# Side-chain swaps in a nanobody directed at an archease protein

The target was an archease domain-containing protein from a candidate division Zixibacteria bacterium. The site comprised exposed β-strands and an adjacent helical surface, with both nonpolar and charged side chains.

Target sequence: MPFKLTDAHTSGDIGLTATGRDLAELFVDSALGLTSIMVESGGLSERRQIPIALEAETLEKLYLHWLSEIIYLKDAESFLLRGCEIRIFQTEKAILKGVLRGDTIDRQHHILKADVKAVTYYKFRLEQVGEVWQGEVVFDL

Starting nanobody (VHH): QVQLQESGGGLVQPGGSLRLSCAASGSIFSIYSMGWYRQPPGKQREWVATIFSDGDTYYADSVKGRFAISRDNAKNTVYLQMNDLKPEDTAVYYCNARRYGGNSWGQGTQVTVSS

Predicted complex (target, then binder):
């Protein structure tokens, strides 16, 4: 499975683990996992498009910024992610560029679930084990 | 801290062309991702095109193949060449300068495509 939801040890929080054969796949699967916490994804269109560019000093920080940006767009732009096309580069810095596709929140047609407030540092990790990328994150609800 | 001023809007017939310009001042222009957004009458603002600081360009599906974004770092200016214009392209067009942690917006320029 590309991602898995887990119970967090703290009350009200939800954990996510994800895998990918490359960084882009891991990032996408993690983001779709986050969307699934917040809404039934099958009701979302891809009509709305948002460009994205992020950079960070490390890949792990980029992963944090990535998930935080998705939460930010939900809060600030009423945007729910359905899919995306991204590329990730590592030079002196870790860089992500691409296009997000999704929908504006519509309470009459979308089945909303939990409200995710933030990414936490609890058990937060991004690592490569063999040829597989793994990510773990706990979200604050 | 970057200030943006759009120009080049106007009234044009379907199938026509316009070129929008956005002059930037204040901060170092070359580090920003520059973009165009539009707000059609009675609708939410929507993304049109982006040119990243490294020159990569991305377009919304609705304008791909008809619009071209470019930048001239020496003139601190970003352009949007709009070809084969359609009535649904009618909107106020906004220039945007973006970097991590902030957005700057111009005041907008009206584009009207009408027969």
């Amino acid at each position: 499975m590309p991602f898995k939801l887990t119970d967090a040890h703290t009350s009200g929080d939800i954990g996510l683990t994800a895998t990918g054969r490359d960084l882009a796949e891991l990032f996408v699967d993690s983001a779709l996992g986050l969307t699934s916490i917040m809404v039934e994804s099958g009701g979302l269109s891809e009509r709305r498009q948002i460009p994205i560019a992020l950079e960070a000093e490390t890949l792990e920080k980029l992963y944090l910024h990535w998930l935080s940006e998705i939460i930010y767009l939900k809060d600030a732009e009423s945007f729910l992610l359905r899919g995306c096309e991204i590329r990730i580069f590592q030079t002196e810095k870790a860089i992500l560029k691409g296009v997000l596709r999704g929908d504006t929140i519509d309470r009459q047609h979308h089945i909303l679930k939990a409200d995710v407030k933030a990414v936490t540092y609890y058990k937060f990790r991004l690592e490569q084990v063999g040829e597989v990328w793994q990510g773990e994150v706990v979200f604050d609800l | 801290q970057v200030q943006l001023q759009e120009s080049g809007g106007g009234l044009v017939q379907p199938g026509g062309s316009l070129r929008l310009s956005c002059a930037a001042s204040g901060s170092i222009f070359s580090i920003y991702s520059m973009g165009w957004y539009r707000q059609p009458p009675g609708k939410q603002r929507e993304w049109v095109a982006t040119i990243f600081s490294d020159g990569d360009t991305y377009y919304a599906d609705s304008v791909k193949g008809r619009f071209a974004i470019s930048r001239d770092n020496a003139k601190n200016t970003v352009y949007l060449q709009m070809n084969d214009l359609k009535p649904e392209d009618t909107a106020v067009y906004y220039c945007n300068a973006r970097r991590y942690g902030g957005n700057s917006w111009g005041q907008g320029t009206q584009v009207t495509v009408s027969s």

All structures and binding outcomes were predicted by computation, and none was measured. Residues are numbered sequentially along each chain, without an antibody numbering scheme.

Initially, the binder's Trp47 lay against target Gln49, Pro51 and Val99, and its Asp61 engaged target Gln49 and Arg101. In CDR2, Phe52 and Tyr58 rested on the target's strands, while Asp54 and Asp56 formed salt bridges with target Lys97. Each variant carried swaps in the binder and was compared with the working design, the best found up to that point.

## 1. Positions 59 and 98

For the variant changing tyrosine 59 to arginine in CDR2 and arginine 98 to proline in CDR3, binding probably deteriorated sharply. No reliable pose emerged. Tyr59 had lacked a stable target contact and Arg98 had only grazed target Pro51, so direct contacts explained little. Proline may have distorted the loop, but neither swap was tested alone.

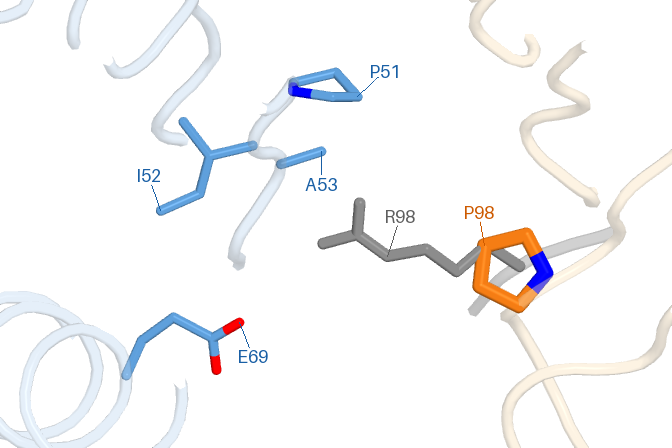
Arginine 98 to proline, overlaid on the earlier pose, with the old side chain gray, the new one orange and target Pro51, Ile52, Ala53 and Glu69 blue. In every panel, a dashed line is a polar contact in that particular model; the text counts only contacts that most of the models share.

## 2. Positions 54 and 58

Versus the working design, changing aspartate 54 to leucine and tyrosine 58 to glutamate in CDR2 was predicted to give about equal binding. Leu54 gave up the salt bridge to target Lys97. Glu58 gained one to target Arg87 and kept contact with Val99, though not Gly98. The new charge pair may have offset the lost one. Neither swap was retained.

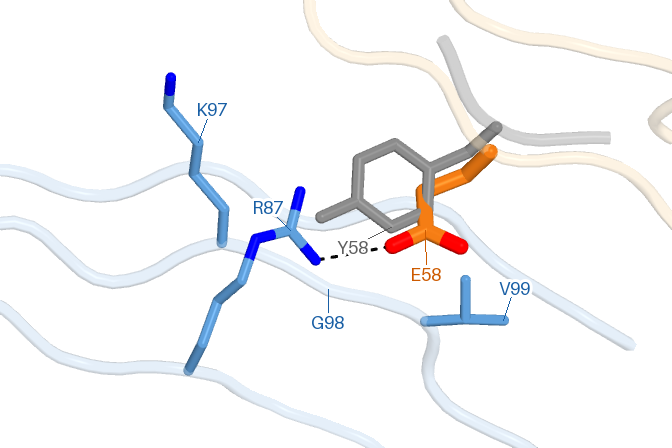
Tyrosine 58 to glutamate, with target Arg87, Lys97, Gly98 and Val99.

## 3. Position 56

Following the swap of aspartate 56 to asparagine in CDR2, the complex showed greatly impaired predicted binding. Asp56 had paired with target Lys97, whereas the variant could not be placed with confidence. Asparagine is similar in size but neutral, which suggested that the negative charge mattered here.

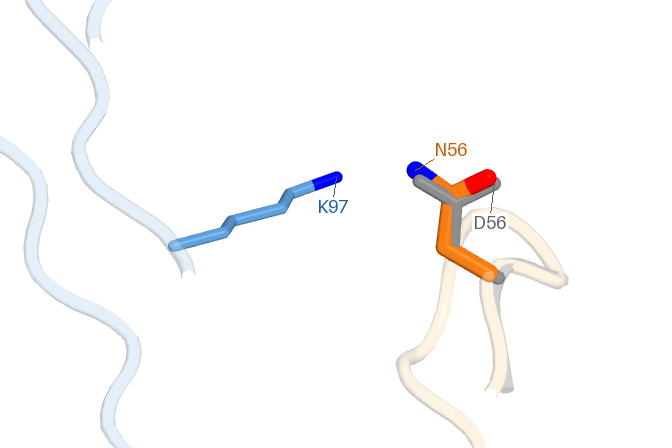
Aspartate 56 to asparagine, with target Lys97.

## 4. Positions 33 and 100

With serine 33 to proline in CDR1 and tyrosine 100 to phenylalanine in CDR3, binding probably remained about the same. Neither position held a persistent target contact before or after, consistent with the small effect, although binder Phe52 lost contact with target Ile52. The working design stood.

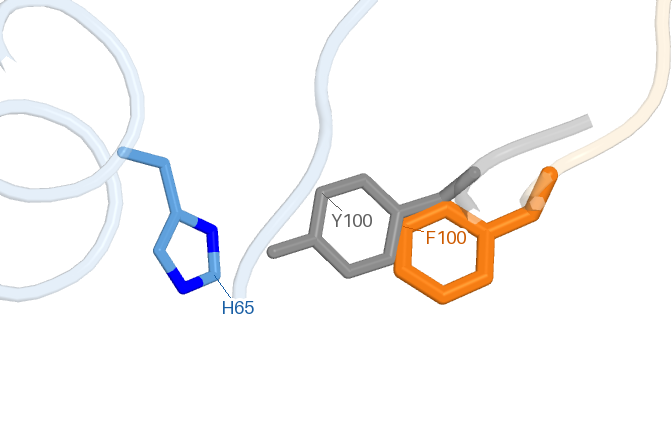
Tyrosine 100 to phenylalanine, with target His65.

## 5. Positions 52 and 103

Relative to the working design, a variant with phenylalanine 52 to tyrosine in CDR2 and asparagine 103 to serine in CDR3 was predicted to bind better. Tyr52 stayed against target Ala53 and Lys97 but no longer packed against Ile52. Neither residue at 103 made a lasting contact. The contacts did not account for the gain, and both swaps were carried forward.

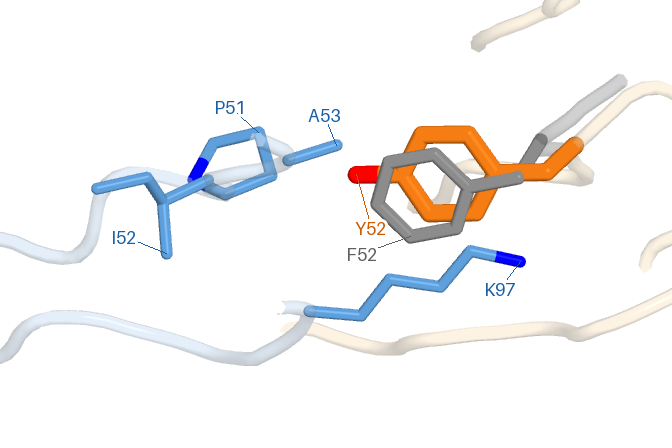
Phenylalanine 52 to tyrosine, with target Pro51, Ile52, Ala53 and Lys97.

## 6. Positions 33 and 56

After serine 33 to leucine and aspartate 56 to glutamate, the complex showed greatly improved predicted binding. Leu33 packed against target Pro51 and Ile52, which serine had not engaged. Asp56 had by now bridged to both target Arg87 and Lys97, and the longer Glu56 preserved both links.

The pose shifted. Binder Gln44 gained a hydrogen bond to target Thr104, Thr50 met target Pro51, and Tyr52 hydrogen-bonded to the backbone of target Ile52. Binder Trp47 left target Val99, Tyr58 left target Lys97, and Asp61 lost its backbone bond to target Gln49. Added nonpolar packing and a longer acidic reach could each have helped. This variant became the working design, with its CDR3 lying against the target's helical surface.

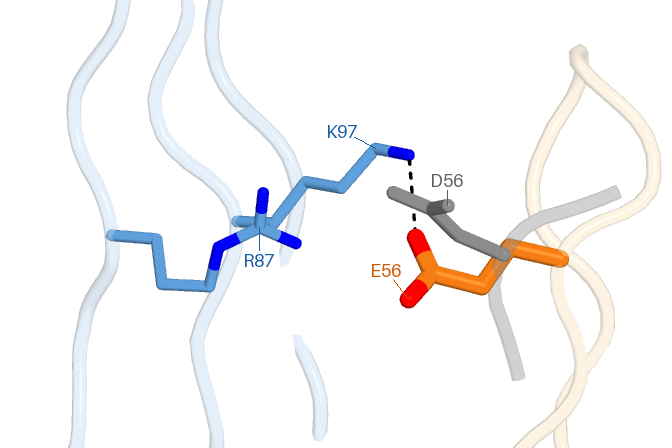
Aspartate 56 to glutamate, with target Arg87 and Lys97.

## 7. Positions 58 and 101

For the variant with tyrosine 58 to valine and, in CDR3, glycine 101 to tyrosine, binding probably persisted largely unchanged. Tyr58 had only brushed target Arg87, and valine made no stable contact. Tyr101 preserved glycine's backbone hydrogen bond to target Glu69 and added packing against Ser68, Glu69 and Tyr72. Losses elsewhere, including the hydrogen bonds from binder Gln44 and Tyr52, may have cancelled that gain. The swaps were not kept.

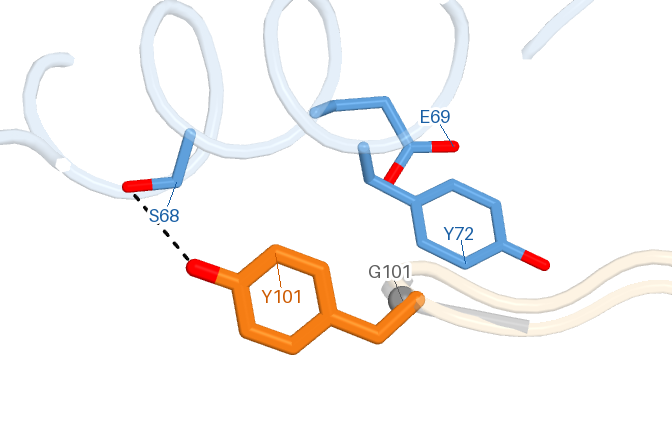
Glycine 101 to tyrosine, with target Ser68, Glu69 and Tyr72.

## 8. Positions 100 and 101

Against the working design, tyrosine 100 to threonine with glycine 101 to serine was predicted to bind far worse. Tyr100 had covered target Leu54, His65, Ser68 and Glu69, but Thr100 merely skimmed target Glu55. Ser101 lacked the backbone bond to target Glu69, and binder Arg98 lost a salt bridge to target Glu77. The binder slid back toward its early contacts with target Val99 and Gln49, suggesting that this stretch of CDR3 had anchored the newer pose.

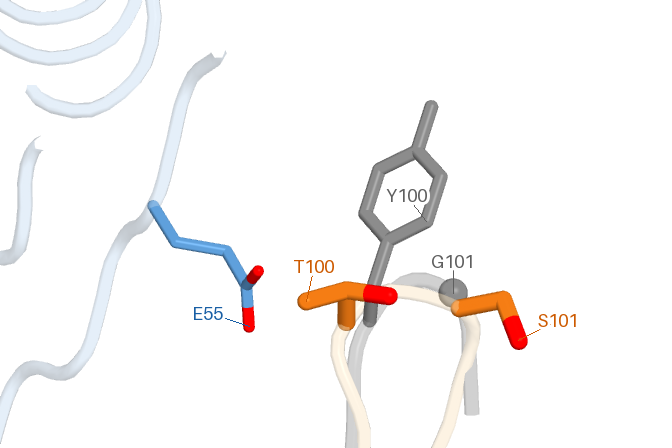
Tyrosine 100 to threonine and glycine 101 to serine near target Glu55, with the old binder laid onto the new pose.

## 9. Positions 33 and 100

Following leucine 33 to phenylalanine and tyrosine 100 to phenylalanine, modelled binding was severely impaired. Phe33 added target Ala53 to leucine's contacts, while Phe100 held only target His65 and Ser68. Binder Arg98 and Ser103 both lost their polar links to target Glu77. Either swap might have unsettled CDR3.

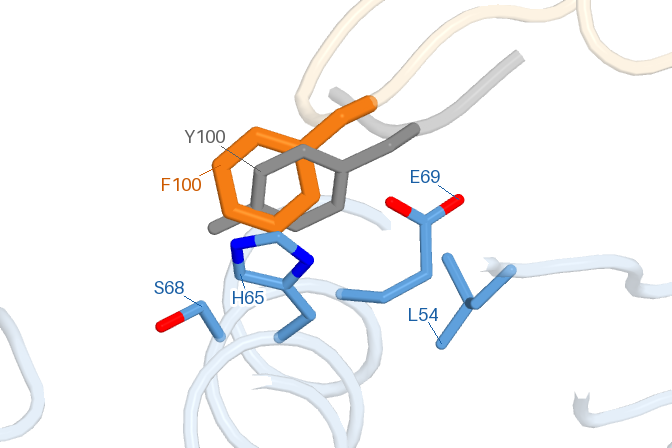
Tyrosine 100 to phenylalanine, with target Leu54, His65, Ser68 and Glu69.

## 10. Position 33

For leucine 33 to phenylalanine alone, binding probably deteriorated steeply. The ring rested on target Ala53 instead of Pro51 and Ile52, and the pose moved, taking binder Thr50 off target Pro51 and Tyr52 off target Ala53. Phenylalanine appeared too bulky or rigid for this position, and could by itself have explained the preceding result.

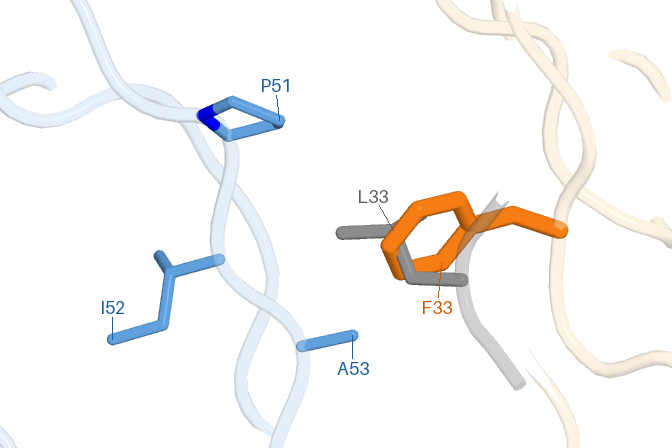
Leucine 33 to phenylalanine, with target Pro51, Ile52 and Ala53.

## 11. Position 52

Compared with the working design, tyrosine 52 to histidine was predicted to bind much worse. His52 retained contact with target Lys97 but lost the packing on Ala53 and the hydrogen bond to the Ile52 backbone. The binder shifted, and its Arg98 separated from target Glu77. The smaller, more polar ring presumably filled this strand surface less well.

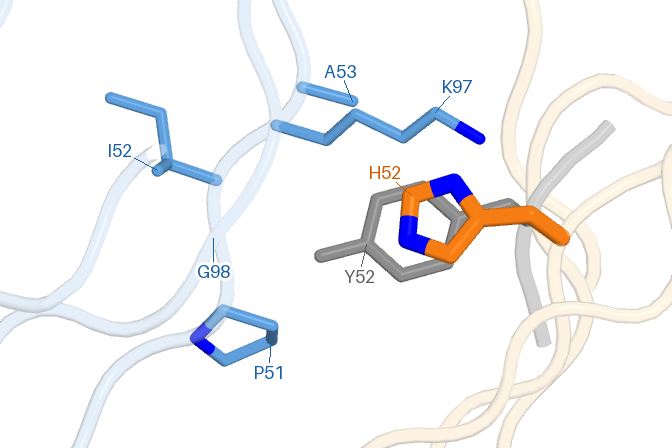
Tyrosine 52 to histidine, with target Pro51, Ile52, Ala53, Lys97 and Gly98.

## 12. Positions 52 and 98

After tyrosine 52 to phenylalanine and arginine 98 to asparagine, predicted binding fell sharply, and no dependable pose was found. The swaps removed the hydroxyl able to bond with the backbone of target Ile52 and the charge paired with target Glu77. Phe52 had supported a pose in the starting design, which cast some suspicion on Asn98, but the effects were not separated.

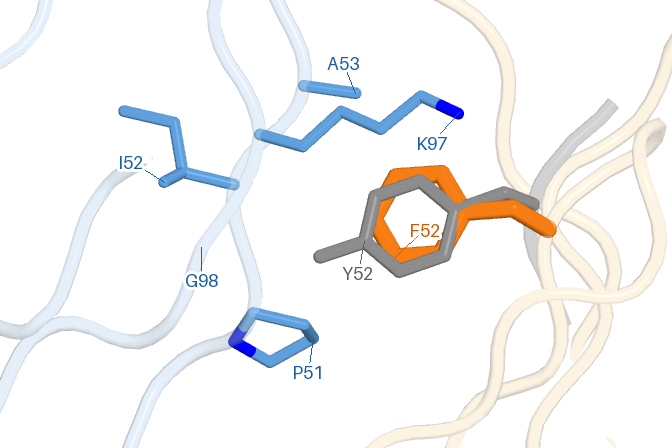
Tyrosine 52 to phenylalanine, with target Pro51, Ile52, Ala53, Lys97 and Gly98.

## 13. Positions 98 and 100

With arginine 98 to leucine and tyrosine 100 to glutamine, binding probably deteriorated greatly. Leu98 could not pair with target Glu77 and only grazed Ala53, while Gln100 kept none of tyrosine's packing. The pose changed, and binder Leu33 left target Pro51 and Ile52. Losing both CDR3 holds on the helical surface apparently disturbed the strand contacts too.

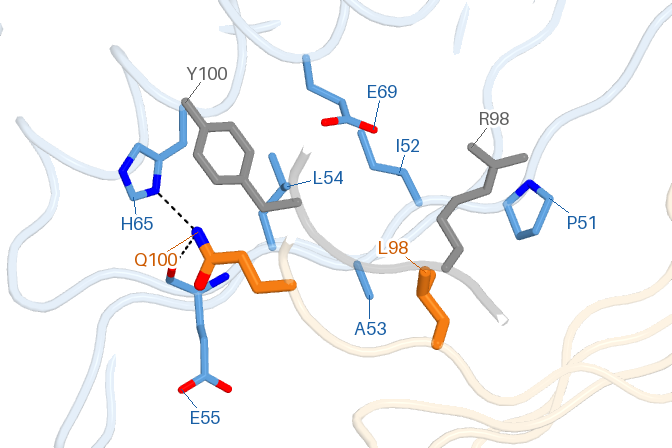
Arginine 98 to leucine and tyrosine 100 to glutamine, with target Pro51, Ala53, Leu54, His65 and Glu69 among the residues drawn.

## 14. Positions 33 and 102

Versus the working design, leucine 33 to isoleucine with glycine 102 to aspartate in CDR3 was expected to bind about equally well. Ile33 kept target Ile52 but not Pro51, and Asp102, like glycine, hardly reached target Tyr72. An aliphatic residue of leucine's size thus seemed acceptable at 33. Neither swap was adopted.

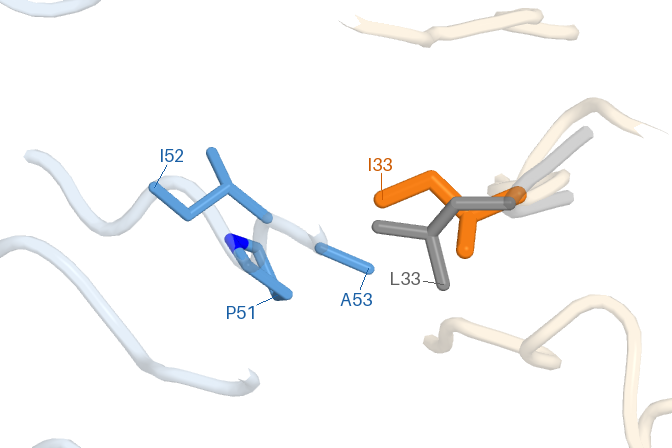
Leucine 33 to isoleucine, with target Pro51, Ile52 and Ala53.

## 15. Position 58

Following tyrosine 58 to isoleucine, the complex showed improved predicted binding. Where tyrosine had made only glancing contact with target Arg87, isoleucine packed against target Pro51. Its branched chain plausibly suited proline's nonpolar ring, with a reach that the shorter valine had lacked. Binder Tyr52 lost its hydrogen bond to the target backbone, so that bond appeared dispensable. Ile58 entered the working design.

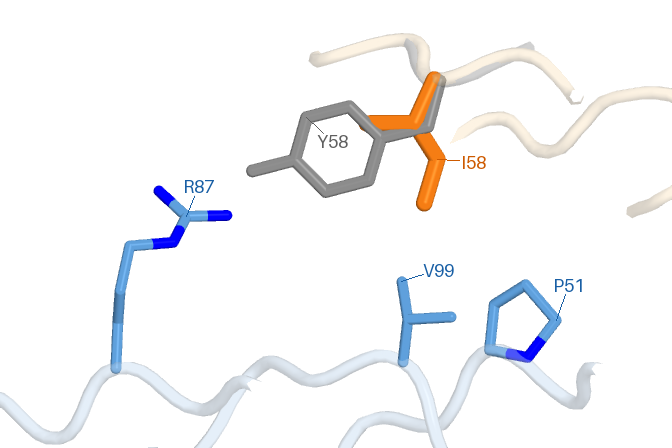
Tyrosine 58 to isoleucine, with target Pro51, Arg87 and Val99.

## 16. Positions 100 and 102

For the variant with tyrosine 100 to phenylalanine and glycine 102 to threonine, binding probably stayed much the same. Phe100 reproduced tyrosine's packing on target Leu54, His65, Ser68 and Glu69, implying that the ring mattered more than the hydroxyl. Thr102 remained marginal to target Tyr72. The working design was unchanged.

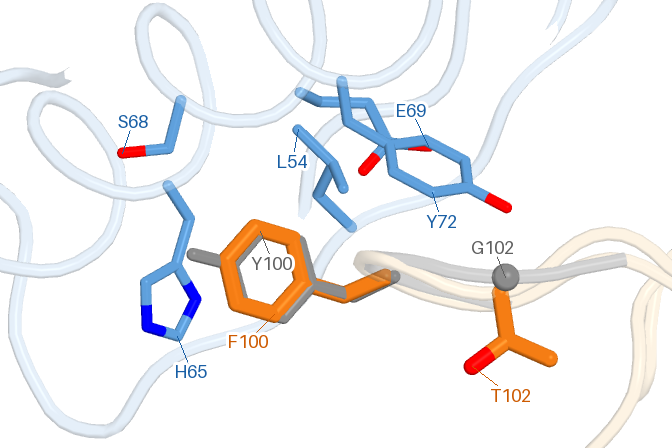
Tyrosine 100 to phenylalanine and glycine 102 to threonine, with target Leu54, His65, Ser68, Glu69 and Tyr72.

## 17. Positions 53 and 100

Relative to the working design, serine 53 to valine in CDR2 with tyrosine 100 to phenylalanine was predicted to bind about as well. Neither residue at 53 engaged the target consistently, and Phe100 again preserved the ring's packing, although binder Leu33 lost contact with target Pro51. These swaps were not carried forward.

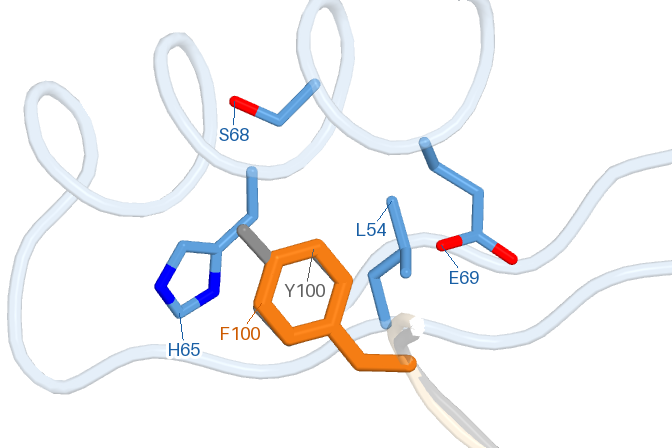
Tyrosine 100 to phenylalanine, with target Leu54, His65, Ser68 and Glu69.

## The resulting design and the target's preferences

The best design overall was variant 15, which combined Leu33, Tyr52, Glu56, Ile58 and Ser103. Its interface was modelled with confidence, and it was predicted to bind far better than the starting nanobody.

Final sequence: QVQLQESGGGLVQPGGSLRLSCAASGSIFSIYLMGWYRQPPGKQREWVATIYSDGETIYADSVKGRFAISRDNAKNTVYLQMNDLKPEDTAVYYCNARRYGGSSWGQGTQVTVSS

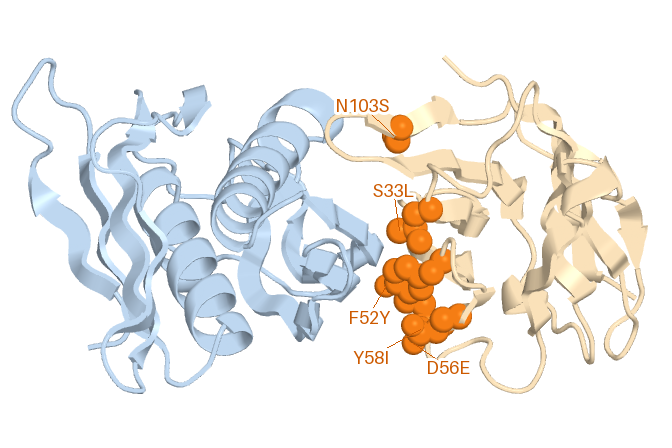
The whole final complex, with the target pale blue, the binder pale orange and side chains that differ from the start as orange spheres.

On the strands, the predictions favored nonpolar packing around target Pro51, supplied by leucine or isoleucine at binder position 33 and isoleucine at 58, with support from Trp47 and Thr50. They favored tyrosine at 52 against target Ala53 and Lys97, and an acid at 56 facing target Arg87 and Lys97. Binder Asp54 added a salt bridge but had been replaceable in an early variant that gained an acid at 58.

On the helical surface, they favored arginine at binder position 98 opposite target Glu77, with Ser103 bonding to the same residue. Position 100 suited an aromatic ring, and the backbone at 101 bonded to target Glu69. Positions 53 and 102 tolerated the changes tried.

The clearest swaps to avoid, each damaging to predicted binding on its own, were phenylalanine at 33, histidine at 52 and neutral asparagine at 56. Replacing Arg98 or removing the ring at 100 was also consistently disfavored, although both were tested only alongside another swap.